# Editing a minibinder against a DinB family protein

The surface this binder covers is a patch of helices and neighbouring loops on a DinB family protein from an Anaerolineae bacterium. The binder is a 64-residue miniprotein, and each trial edits the working design, meaning the best one so far. Every structure and outcome here is computed, and nothing has been measured.

The target, possibly one domain of a larger protein: MTQRKETLVAELSSSRDYLVSVATQVGADQVLNSTENPLWNVHDVLAHVAIAERGLQATVNRFLAGEDLPEGFSLDYWNERQVAKLSERSVDELLAGLGASRQVTLSLLAGLTDDQLAVAGIHPAGFETDVAGVFRILAWHETAHGQEIAAAIGLETGEPVDWAGFYAKARERS

The starting binder: SKRIKEMAEYVRKKAKELYEKGKISKEVYEALLERIDDDENDDDSEEEILYFLSFIVFFIPLHE

Modelled complex:
Amino acid sequence: MTQRKETLVAELSSSRDYLVSVATQVGADQVLNSTENPLWNVHDVLAHVAIAERGLQATVNRFLAGEDLPEGFSLDYWNERQVAKLSERSVDELLAGLGASRQVTLSLLAGLTDDQLAVAGIHPAGFETDVAGVFRILAWHETAHGQEIAAAIGLETGEPVDWAGFYAKARERS
Amino acid sequence: SKRIKEMAEYVRKKAKELYEKGKISKEVYEALLERIDDDENDDDSEEEILYFLSFIVFFIPLHE
């Protein structure tokens, strides 16, 4: 495994460990707490994180195939539809799904060459990045949503998330 | 839909070949099967379902 892939694995692992540590602290009476996002409670945010990893897997393959996003694709619409489908899942079921999905993500990353990591495309959020950036942005995304959940349940590690700043940083580093 | 079932069957076959050749672990193989089952039984539009199954088709060549 190359140094670049080792760094990405470390970032993915660190962000997942943080997210899981926060999610396991969510009490049954806190699952429906409002978050800073007016559209989503804690459960919705956790479901969204699971959906985002599926989106990463598809995005990496789309970049490598040289394909564009489907015409008329709306990230917000897609997120809302996918989150709604998970509304009946428990937190434990969502966490189990995240674990299984992570194994696929790591296997995908392990199979990539350095040249493939450099392949560019348009992230579903509408900005240019490369395959390595898609992985790195997922890690940052999981940490940010973990902070969002932590704030919603009153943990000291919870901080308001500056999403505009997040995406500005993502565009710079791609 | 017939297209979805044909794609899912193809992807299952390829995942099994990779597992039998030792190219992917049992854990990855089982996760791929679960993902294929989830996508095949999704009630979304055919276009969206085929889009997500396409990840698995592309993933398989990376490991051959």
């Amino acid at each position: 495994m190359t140094q670049r892939k080792e760094t990405l694995v470390a970032e993915l692992s660190s962000s997942r460990d943080y997210l899981v540590s926060v999610a396991t602290q969510v009490g049954a009476d806190q699952v429906l707490n409002s978050t800073e996002n007016p559209l989503w409670n804690v459960h919705d945010v956790l479901a969204h994180v699971a959906i985002a990893e599926r989106g990463l897997q598809a995005t990496v393959n789309r970049f490598l195939a040289g394909e564009d996003l489907p015409e008329g694709f709306s990230l917000d619409y897609w997120n809302e539809r996918q989150v709604a489908k998970l509304s009946e899942r428990s937190v434990d079921e969502l966490l189990a799904g995240l674990g299984a999905s992570r194994q696929v993500t790591l296997s995908l990353l392990a199979g990539l060459t350095d040249d493939q990591l450099a392949v560019a495309g348009i992230h579903p959020a509408g900005f240019e990045t490369d395959v390595a950036g898609v992985f790195r942005i997922l890690a940052w995304h999981e940490t940010a949503h973990g902070q969002e959940i932590a704030a919603a349940i009153g943990l000291e590690t919870g901080e308001p998330v500056d999403w505009a700043g997040f995406y500005a940083k993502a565009r710079e580093r791609s | 839909s017939k297209r979805i079932k044909e794609m899912a069957e193809y992807v299952r076959k390829k995942a099994k070949e990779l597992y039998e050749k030792g190219k992917i672990s049992k854990e990855v193989y089982e996760a791929l099967l679960e993902r294929i089952d989830d996508d095949e039984n999704d009630d979304d539009s055919e276009e969206e379902i085929l889009y997500f199954l396409s990840f698995i088709v592309f993933f398989i060549p990376l490991h051959e």

## Trial 1: R35->M, D39->Y and I60->V

Problem: In the binder's second helix, R35 hydrogen-bonds to target Q57 and lies against target R54, another positive charge. Binder D39 forms a salt bridge with that arginine, while I60, in the third helix, has no steady target contact. What happens with R35->M, D39->Y and I60->V?

Solution: The modelled interaction gets much stronger, and all three edits enter the working design. M35 packs against target V104 and Y39 against target R54, while V60 still makes no steady contact. Binder D38 takes over the salt bridge to R54. Removing the repulsion between arginines plausibly helps, though no edit is tested alone.

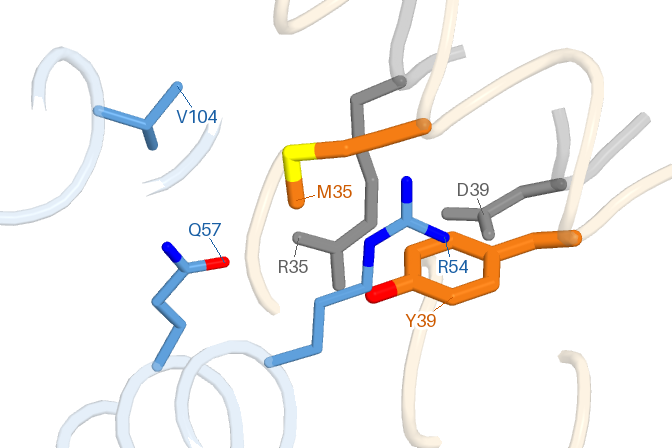
R35->M and D39->Y near target R54, Q57 and V104, with old side chains gray, new ones orange and target residues blue. In every panel, a dashed line is a polar contact in that particular model; the text goes by what most predictions agree on, which may be fewer bonds.

## Trial 2: L32->I, M35->W and F58->M

Problem: Binder L32 and M35 both rest on target V104, and F58, in the third helix, meets target N61, L64 and L108. How do L32->I, M35->W and F58->M fare?

Solution: This is a far poorer predicted binder, so the edits are dropped. W35 reaches target R54, S101 and V104, but I32 only grazes V104 and M58 only grazes target N61. Binder A31 also loses target A100. All three replacements are hydrophobic, which suggests that shape matters here as well as greasiness.

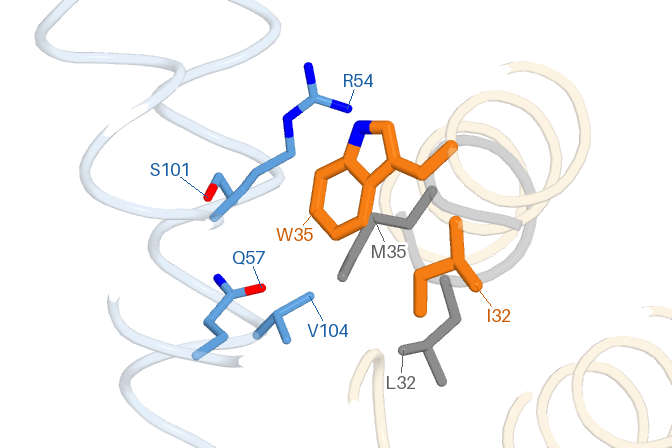
M35->W and L32->I with target R54, Q57, S101 and V104.

## Trial 3: Y51->I and F58->Y

Problem: In the binder's third helix, Y51 lies against target A58, R62, L69 and P70 and hydrogen-bonds to R62. Binder F58 contacts target N61, L64 and L108. What follows from Y51->I and F58->Y?

Solution: The pair is predicted to impair binding severely and is discarded. No reliable bound arrangement emerges. Isoleucine lacks the ring and hydroxyl of Y51, while tyrosine at 58 could put a polar group among leucines. Either might be responsible.

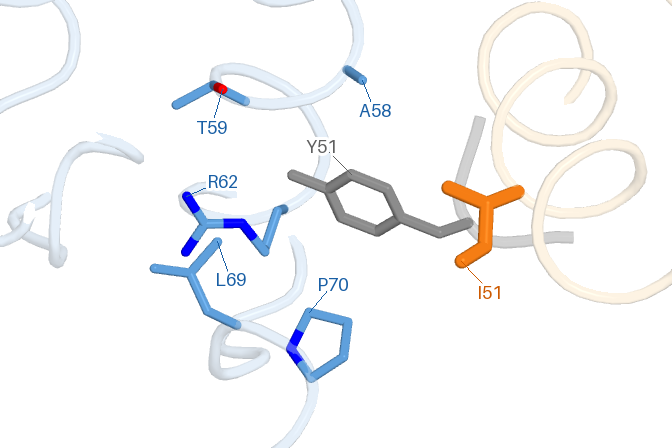
Y51->I with target A58, T59, R62, L69 and P70.

## Trial 4: M35->D, D44->Q and F58->N

Problem: Binder M35 touches target V104, D44 in the binder's loop pairs with target R81, and binder F58 sits on target N61, L64 and L108. Where do M35->D, D44->Q and F58->N lead?

Solution: The modelled interface deteriorates sharply, and the working design stands. The variant cannot be placed with confidence. Two hydrophobic side chains turn polar and the loop loses a negative charge, giving several likely causes.

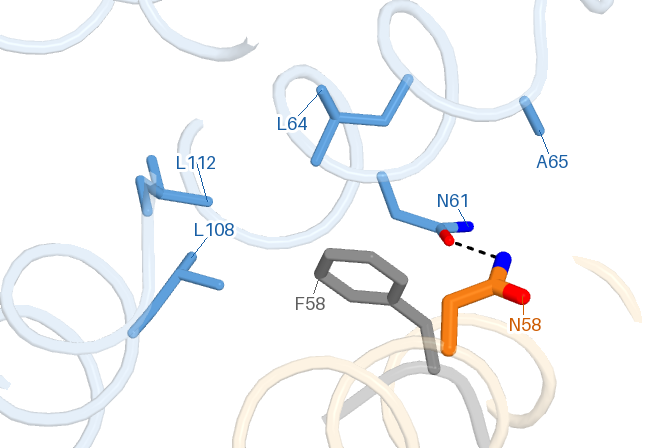
F58->N with target N61, L64, A65, L108 and L112.

## Trial 5: A31->N

Problem: Binder A31, in the second helix, packs against target A100. What does A31->N do?

Solution: On its own, this edit makes the modelled interaction much weaker, and it is rejected. The bound position becomes uncertain. Facing alanines let helices approach closely, so a larger, polar side chain probably fits badly.

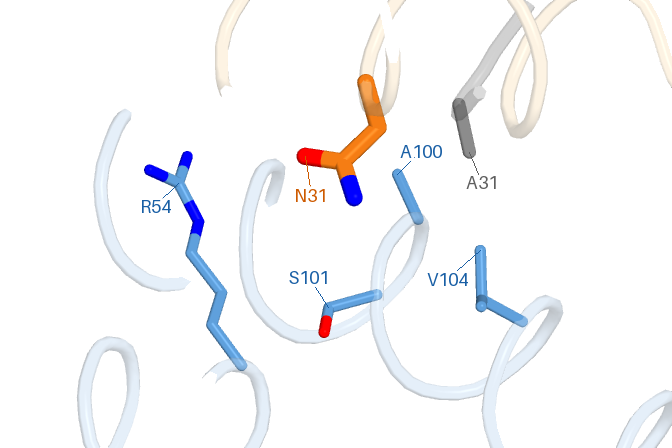
A31->N with target R54, A100, S101 and V104.

## Trial 6: A31->K and D38->S

Problem: Binder A31 faces target A100, and D38, further along the same helix, forms a salt bridge with target R54. What is the effect of A31->K with D38->S?

Solution: Predicted binding falls steeply, and neither edit is kept. No dependable complex is found. Like asparagine, lysine may suit the close approach to A100 poorly, but serine also gives up the charge pairing with R54, so the causes cannot be separated.

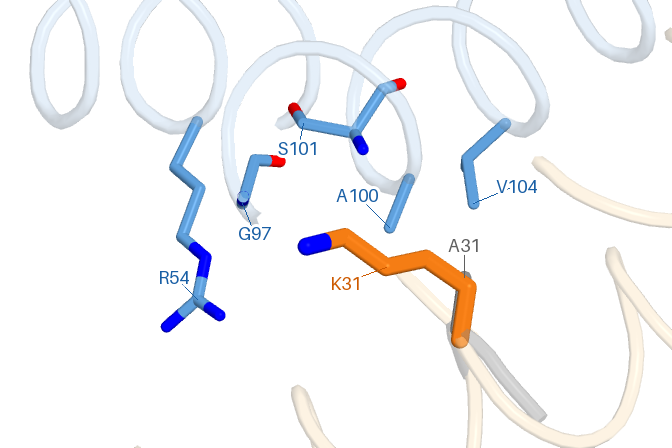
A31->K, with the variant laid onto the earlier design's pose, near target R54, G97, A100, S101 and V104.

## Trial 7: E27->A and F55->V

Problem: Binder E27, in the second helix, brushes target Q103. Binder F55, in the third, spans target Q57, N61, V104 and L108. How does the design respond to E27->A and F55->V?

Solution: The result is a much poorer predicted binder, with no trustworthy placement, and it is set aside. F55->V is the likelier cause, since valine can hardly cover what the ring did, although it is not tested separately.

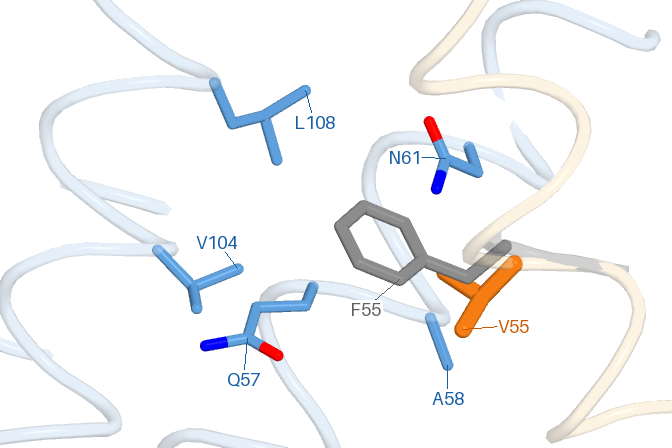
F55->V with target Q57, A58, N61, V104 and L108.

## Trial 8: E48->Q, F58->V and L62->T

Problem: Along the binder's third helix, E48 lies on target P70 and F73, F58 on target N61, L64 and L108, and L62 on target L108, G111 and L112. What comes of E48->Q, F58->V and L62->T?

Solution: The modelled interface deteriorates badly, so the working design is unchanged. The prediction settles on no convincing complex. Shorter side chains at 58 and 62 may leave the target's leucines uncovered, and the lost charge at 48 could also matter.

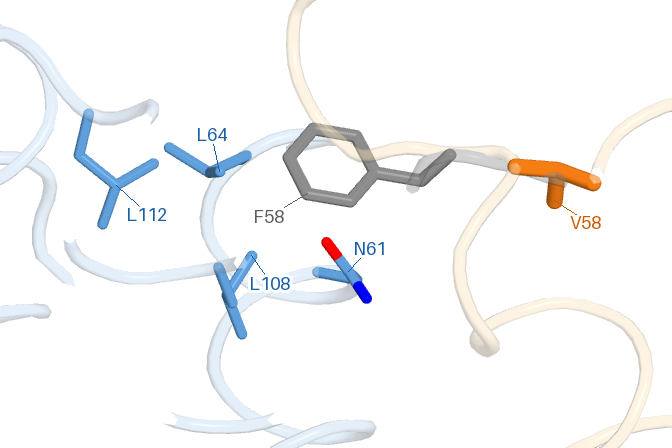
F58->V with target N61, L64, L108 and L112.

## Trial 9: K13->E and A15->V

Problem: K13 and A15 sit in the binder's first helix, and neither touches the target steadily. What do K13->E and A15->V change?

Solution: Together they are predicted to improve binding, and both join the working design. Neither new residue makes steady contact, so the interface does not explain the gain. A more negative overall charge or altered packing within the binder are possibilities.

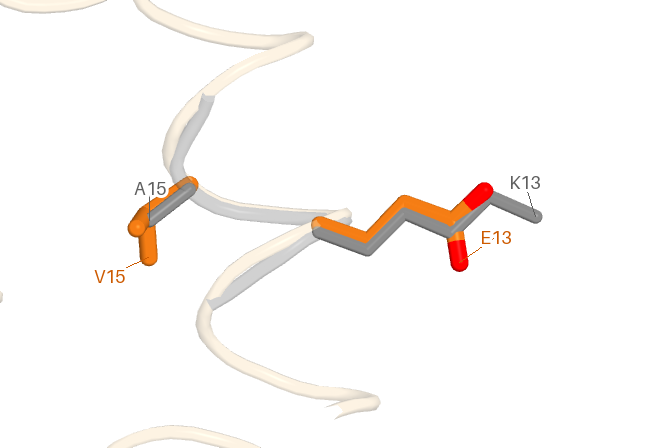
K13->E and A15->V, with no target residue close enough to be drawn.

## Trial 10: D42->Y, D44->R and E48->Q

Problem: The binder's loop residues D42 and D44 form salt bridges with target R81 and K85. Binder E48 also pairs with R81 and rests on target F73. How do D42->Y, D44->R and E48->Q play out?

Solution: The modelled interaction gets far weaker, and the edits are abandoned. No bound position is predicted with confidence. Removing three acids and adding an arginine probably turns attraction to this positive patch into repulsion.

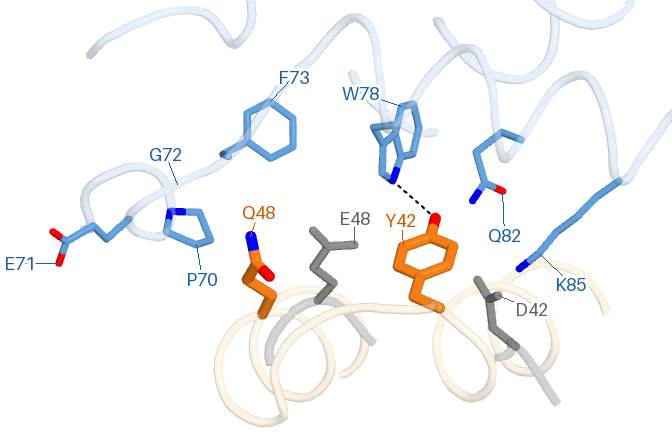
E48->Q and D42->Y with target P70, F73, W78, Q82 and K85.

## Trial 11: Y51->K, S54->T and F55->M

Problem: Binder Y51 covers target A58, R62, L69 and P70, while binder S54 hydrogen-bonds to target N61. Its neighbour F55 reaches target Q57, N61, V104 and L108. What results from Y51->K, S54->T and F55->M?

Solution: Predicted binding is heavily impaired, and none of the edits is retained. K51 hardly reaches target P70, and T54 has no steady contact. M55 keeps target Q57 and N61 but loses V104 and L108. Flexible chains seem to be poor substitutes for these broad rings, though the threonine may share responsibility.

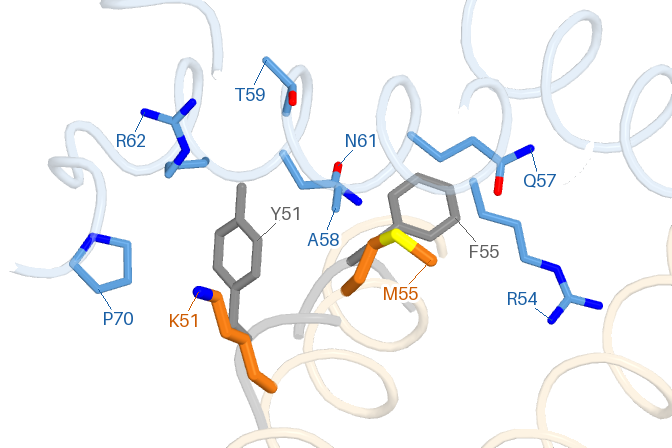
F55->M and Y51->K with target Q57, A58, N61, R62 and P70.

## Trial 12: D44->T, E47->R and L62->G

Problem: Binder D44 pairs with target R81 and K85. In the binder's third helix, E47 skims target P70 and E71, and L62 packs against target L112. What happens after D44->T, E47->R and L62->G?

Solution: A much poorer predicted binder results, and the working design stays. R47 gains a salt bridge to target E71, and the G62 backbone hydrogen-bonds to target S107. T44 still touches R81 but cannot form salt bridges, and glycine has no side chain to cover L112. These losses apparently outweigh the gains.

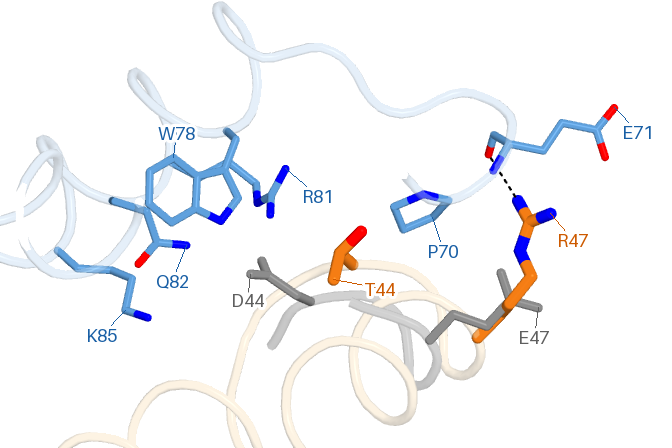
D44->T and E47->R with target P70, E71, R81 and K85.

## Trial 13: L62->V

Problem: Binder L62, near the end of the chain, rests on target L112. How does L62->V fare by itself?

Solution: The modelled interface deteriorates greatly, so leucine remains. V62 makes only glancing contact with target L64, G111 and L112. Binder S54 also loses its hydrogen bonds to target N61, and binder F55 loses target V104. Leucine's particular reach and shape probably help seat the whole helix.

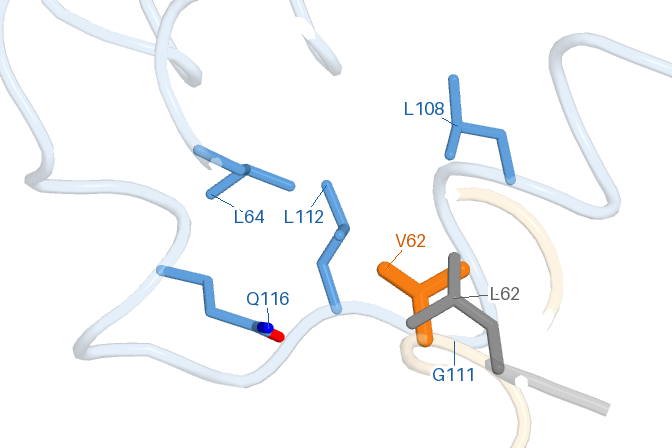
L62->V with target L64, L108, G111 and L112.

## Trial 14: V28->L, D44->W and L62->M

Problem: Binder V28, in the second helix, touches target Q103 and S107. Binder D44 pairs with target R81 and K85, and binder L62 meets target L112. What do V28->L, D44->W and L62->M bring?

Solution: They are predicted to impair binding substantially and are left behind. Each finds partners on the target: L28 meets V104 and S107, M62 meets G111 and L112, and W44 lies on W78, Q82 and K85, hydrogen-bonding to Q82. However, the salt bridges at 44 vanish, and binder E48 loses target F73. Extra bulk seems not to replace charge pairing, though the other edits may contribute.

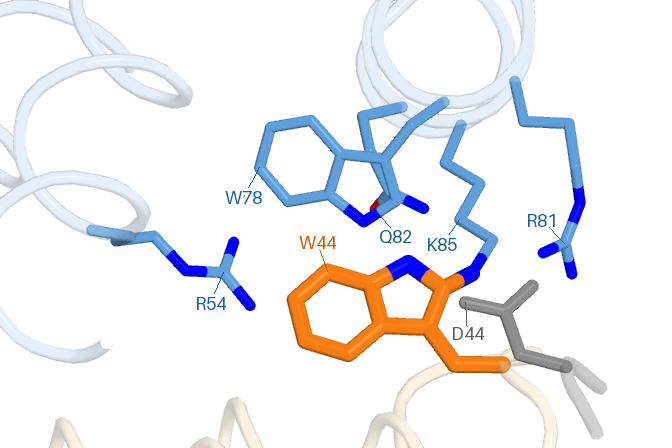
D44->W with target W78, R81, Q82 and K85.

## Trial 15: S45->P

Problem: S45 lies in the binder's loop just before the third helix, without steady target contact. What is the effect of S45->P?

Solution: The modelled interaction gets stronger, and the proline is carried into the working design. P45 only brushes target R81, and binder Y39 loses its packing against target R54, so contacts do not account for the gain. Proline restricts the backbone and may hold the acidic loop in a useful shape.

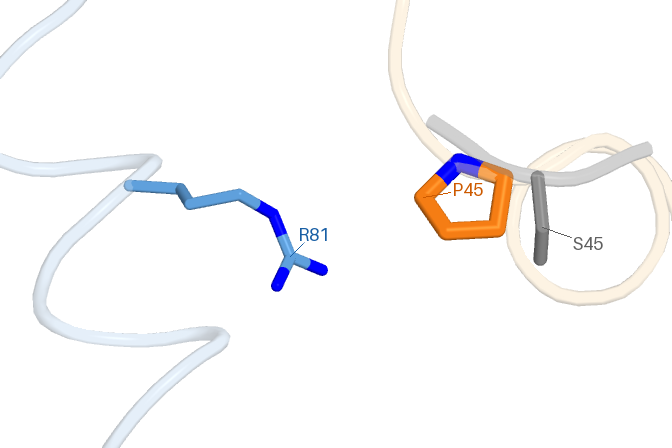
S45->P with target R81.

## Trial 16: A31->S, E48->Q and F52->L

Problem: Binder A31 meets target A100, and binder E48 meets target F73 and R81. Binder F52, in the third helix, packs against target A58 and W78. Where do A31->S, E48->Q and F52->L take the design?

Solution: The variant is a far poorer predicted binder and is not adopted. Its placement is unreliable. Added polarity at 31, a missing charge at 48 and a missing ring at 52 could each contribute.

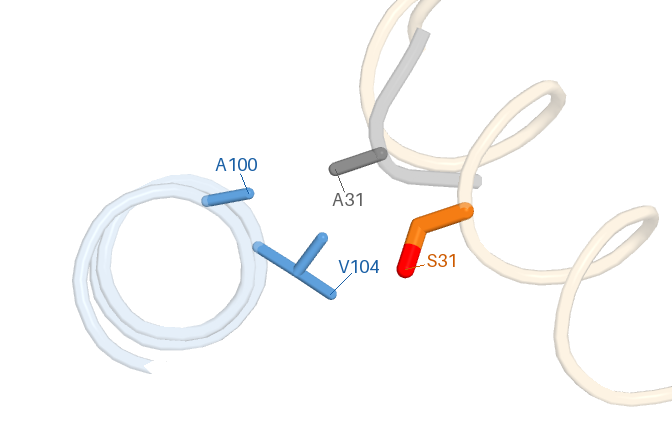
A31->S with target A100 and V104.

## Trial 17: D42->N and L62->V

Problem: Binder D42 forms a salt bridge with target K85, and binder L62 contacts target L112. What follows from D42->N with L62->V?

Solution: The modelled interaction becomes much weaker, and both edits are dropped. N42 only grazes target Q82 and K85, although binder D43 picks up the bridge to K85. V62 has no steady contact. Since L62->V was costly alone, this says little about D42.

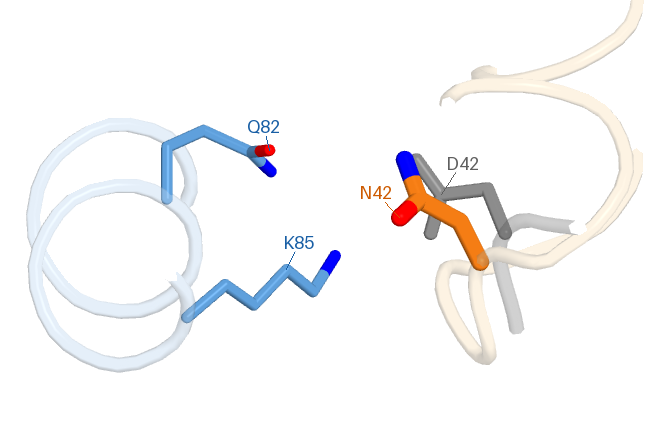
D42->N with target Q82 and K85.

## Trial 18: E48->Q

Problem: Binder E48 rests on target F73 and forms a salt bridge with target R81. What does E48->Q do alone?

Solution: It is predicted to impair binding greatly, so glutamate stays. Q48 makes no steady contact and the binder shifts, with S54 losing target N61 and F58 losing target L64. Glutamine is nearly the same size, so the charge probably anchors this end of the helix. This edit may also explain part of the losses in trials 8, 10 and 16.

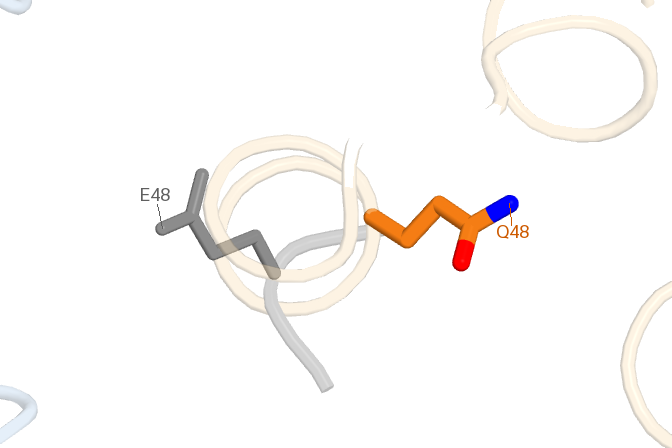
E48->Q, with the old binder laid onto the new pose and no target residue close enough to be drawn.

## The final design

The best design overall comes from trial 15 and carries K13->E, A15->V, R35->M, D39->Y, S45->P and I60->V. It is a far better predicted binder than the start, and its interface is modelled with confidence.

Final sequence: SKRIKEMAEYVREKVKELYEKGKISKEVYEALLEMIDDYENDDDPEEEILYFLSFIVFFVPLHE

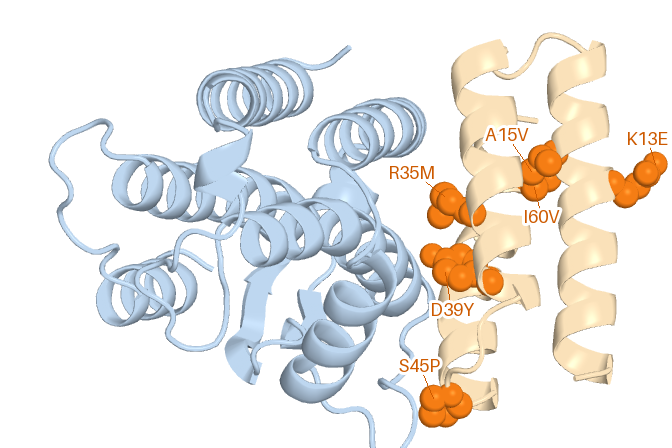
The whole final complex, with the target pale blue, the binder pale orange and side chains that differ from the start as orange spheres.

## What this target wants

The predictions favor a closely fitted hydrophobic core. On the binder's third helix, that means aromatic rings at 51, 52, 55 and 58 against a target surface that includes A58, L64, L69, W78, V104 and L108, plus leucine at 62 against target L112. Binder F59 adds packing against target L108, while binder S54 and H63 hydrogen-bond to target N61 and S107, respectively. On the second helix, they favor a small alanine at 31 opposite target A100, with L32 and M35 over target V104.

Around this core, the predictions favor acids facing the target's positive charges: binder D38 for R54, and binder D42, D44 and E48 for R81 and K85. Proline at 45, beside the loop's acids, is also favored.

They disfavor polar or bulky residues at binder position 31, departures from leucine at 62, loss of the charge at 48, replacement of the rings, and positive side chains near target R54 or R81. The firmest evidence concerns binder positions 31, 45, 48 and 62, each edited alone. The rest is inferred from combined edits and modelled contacts.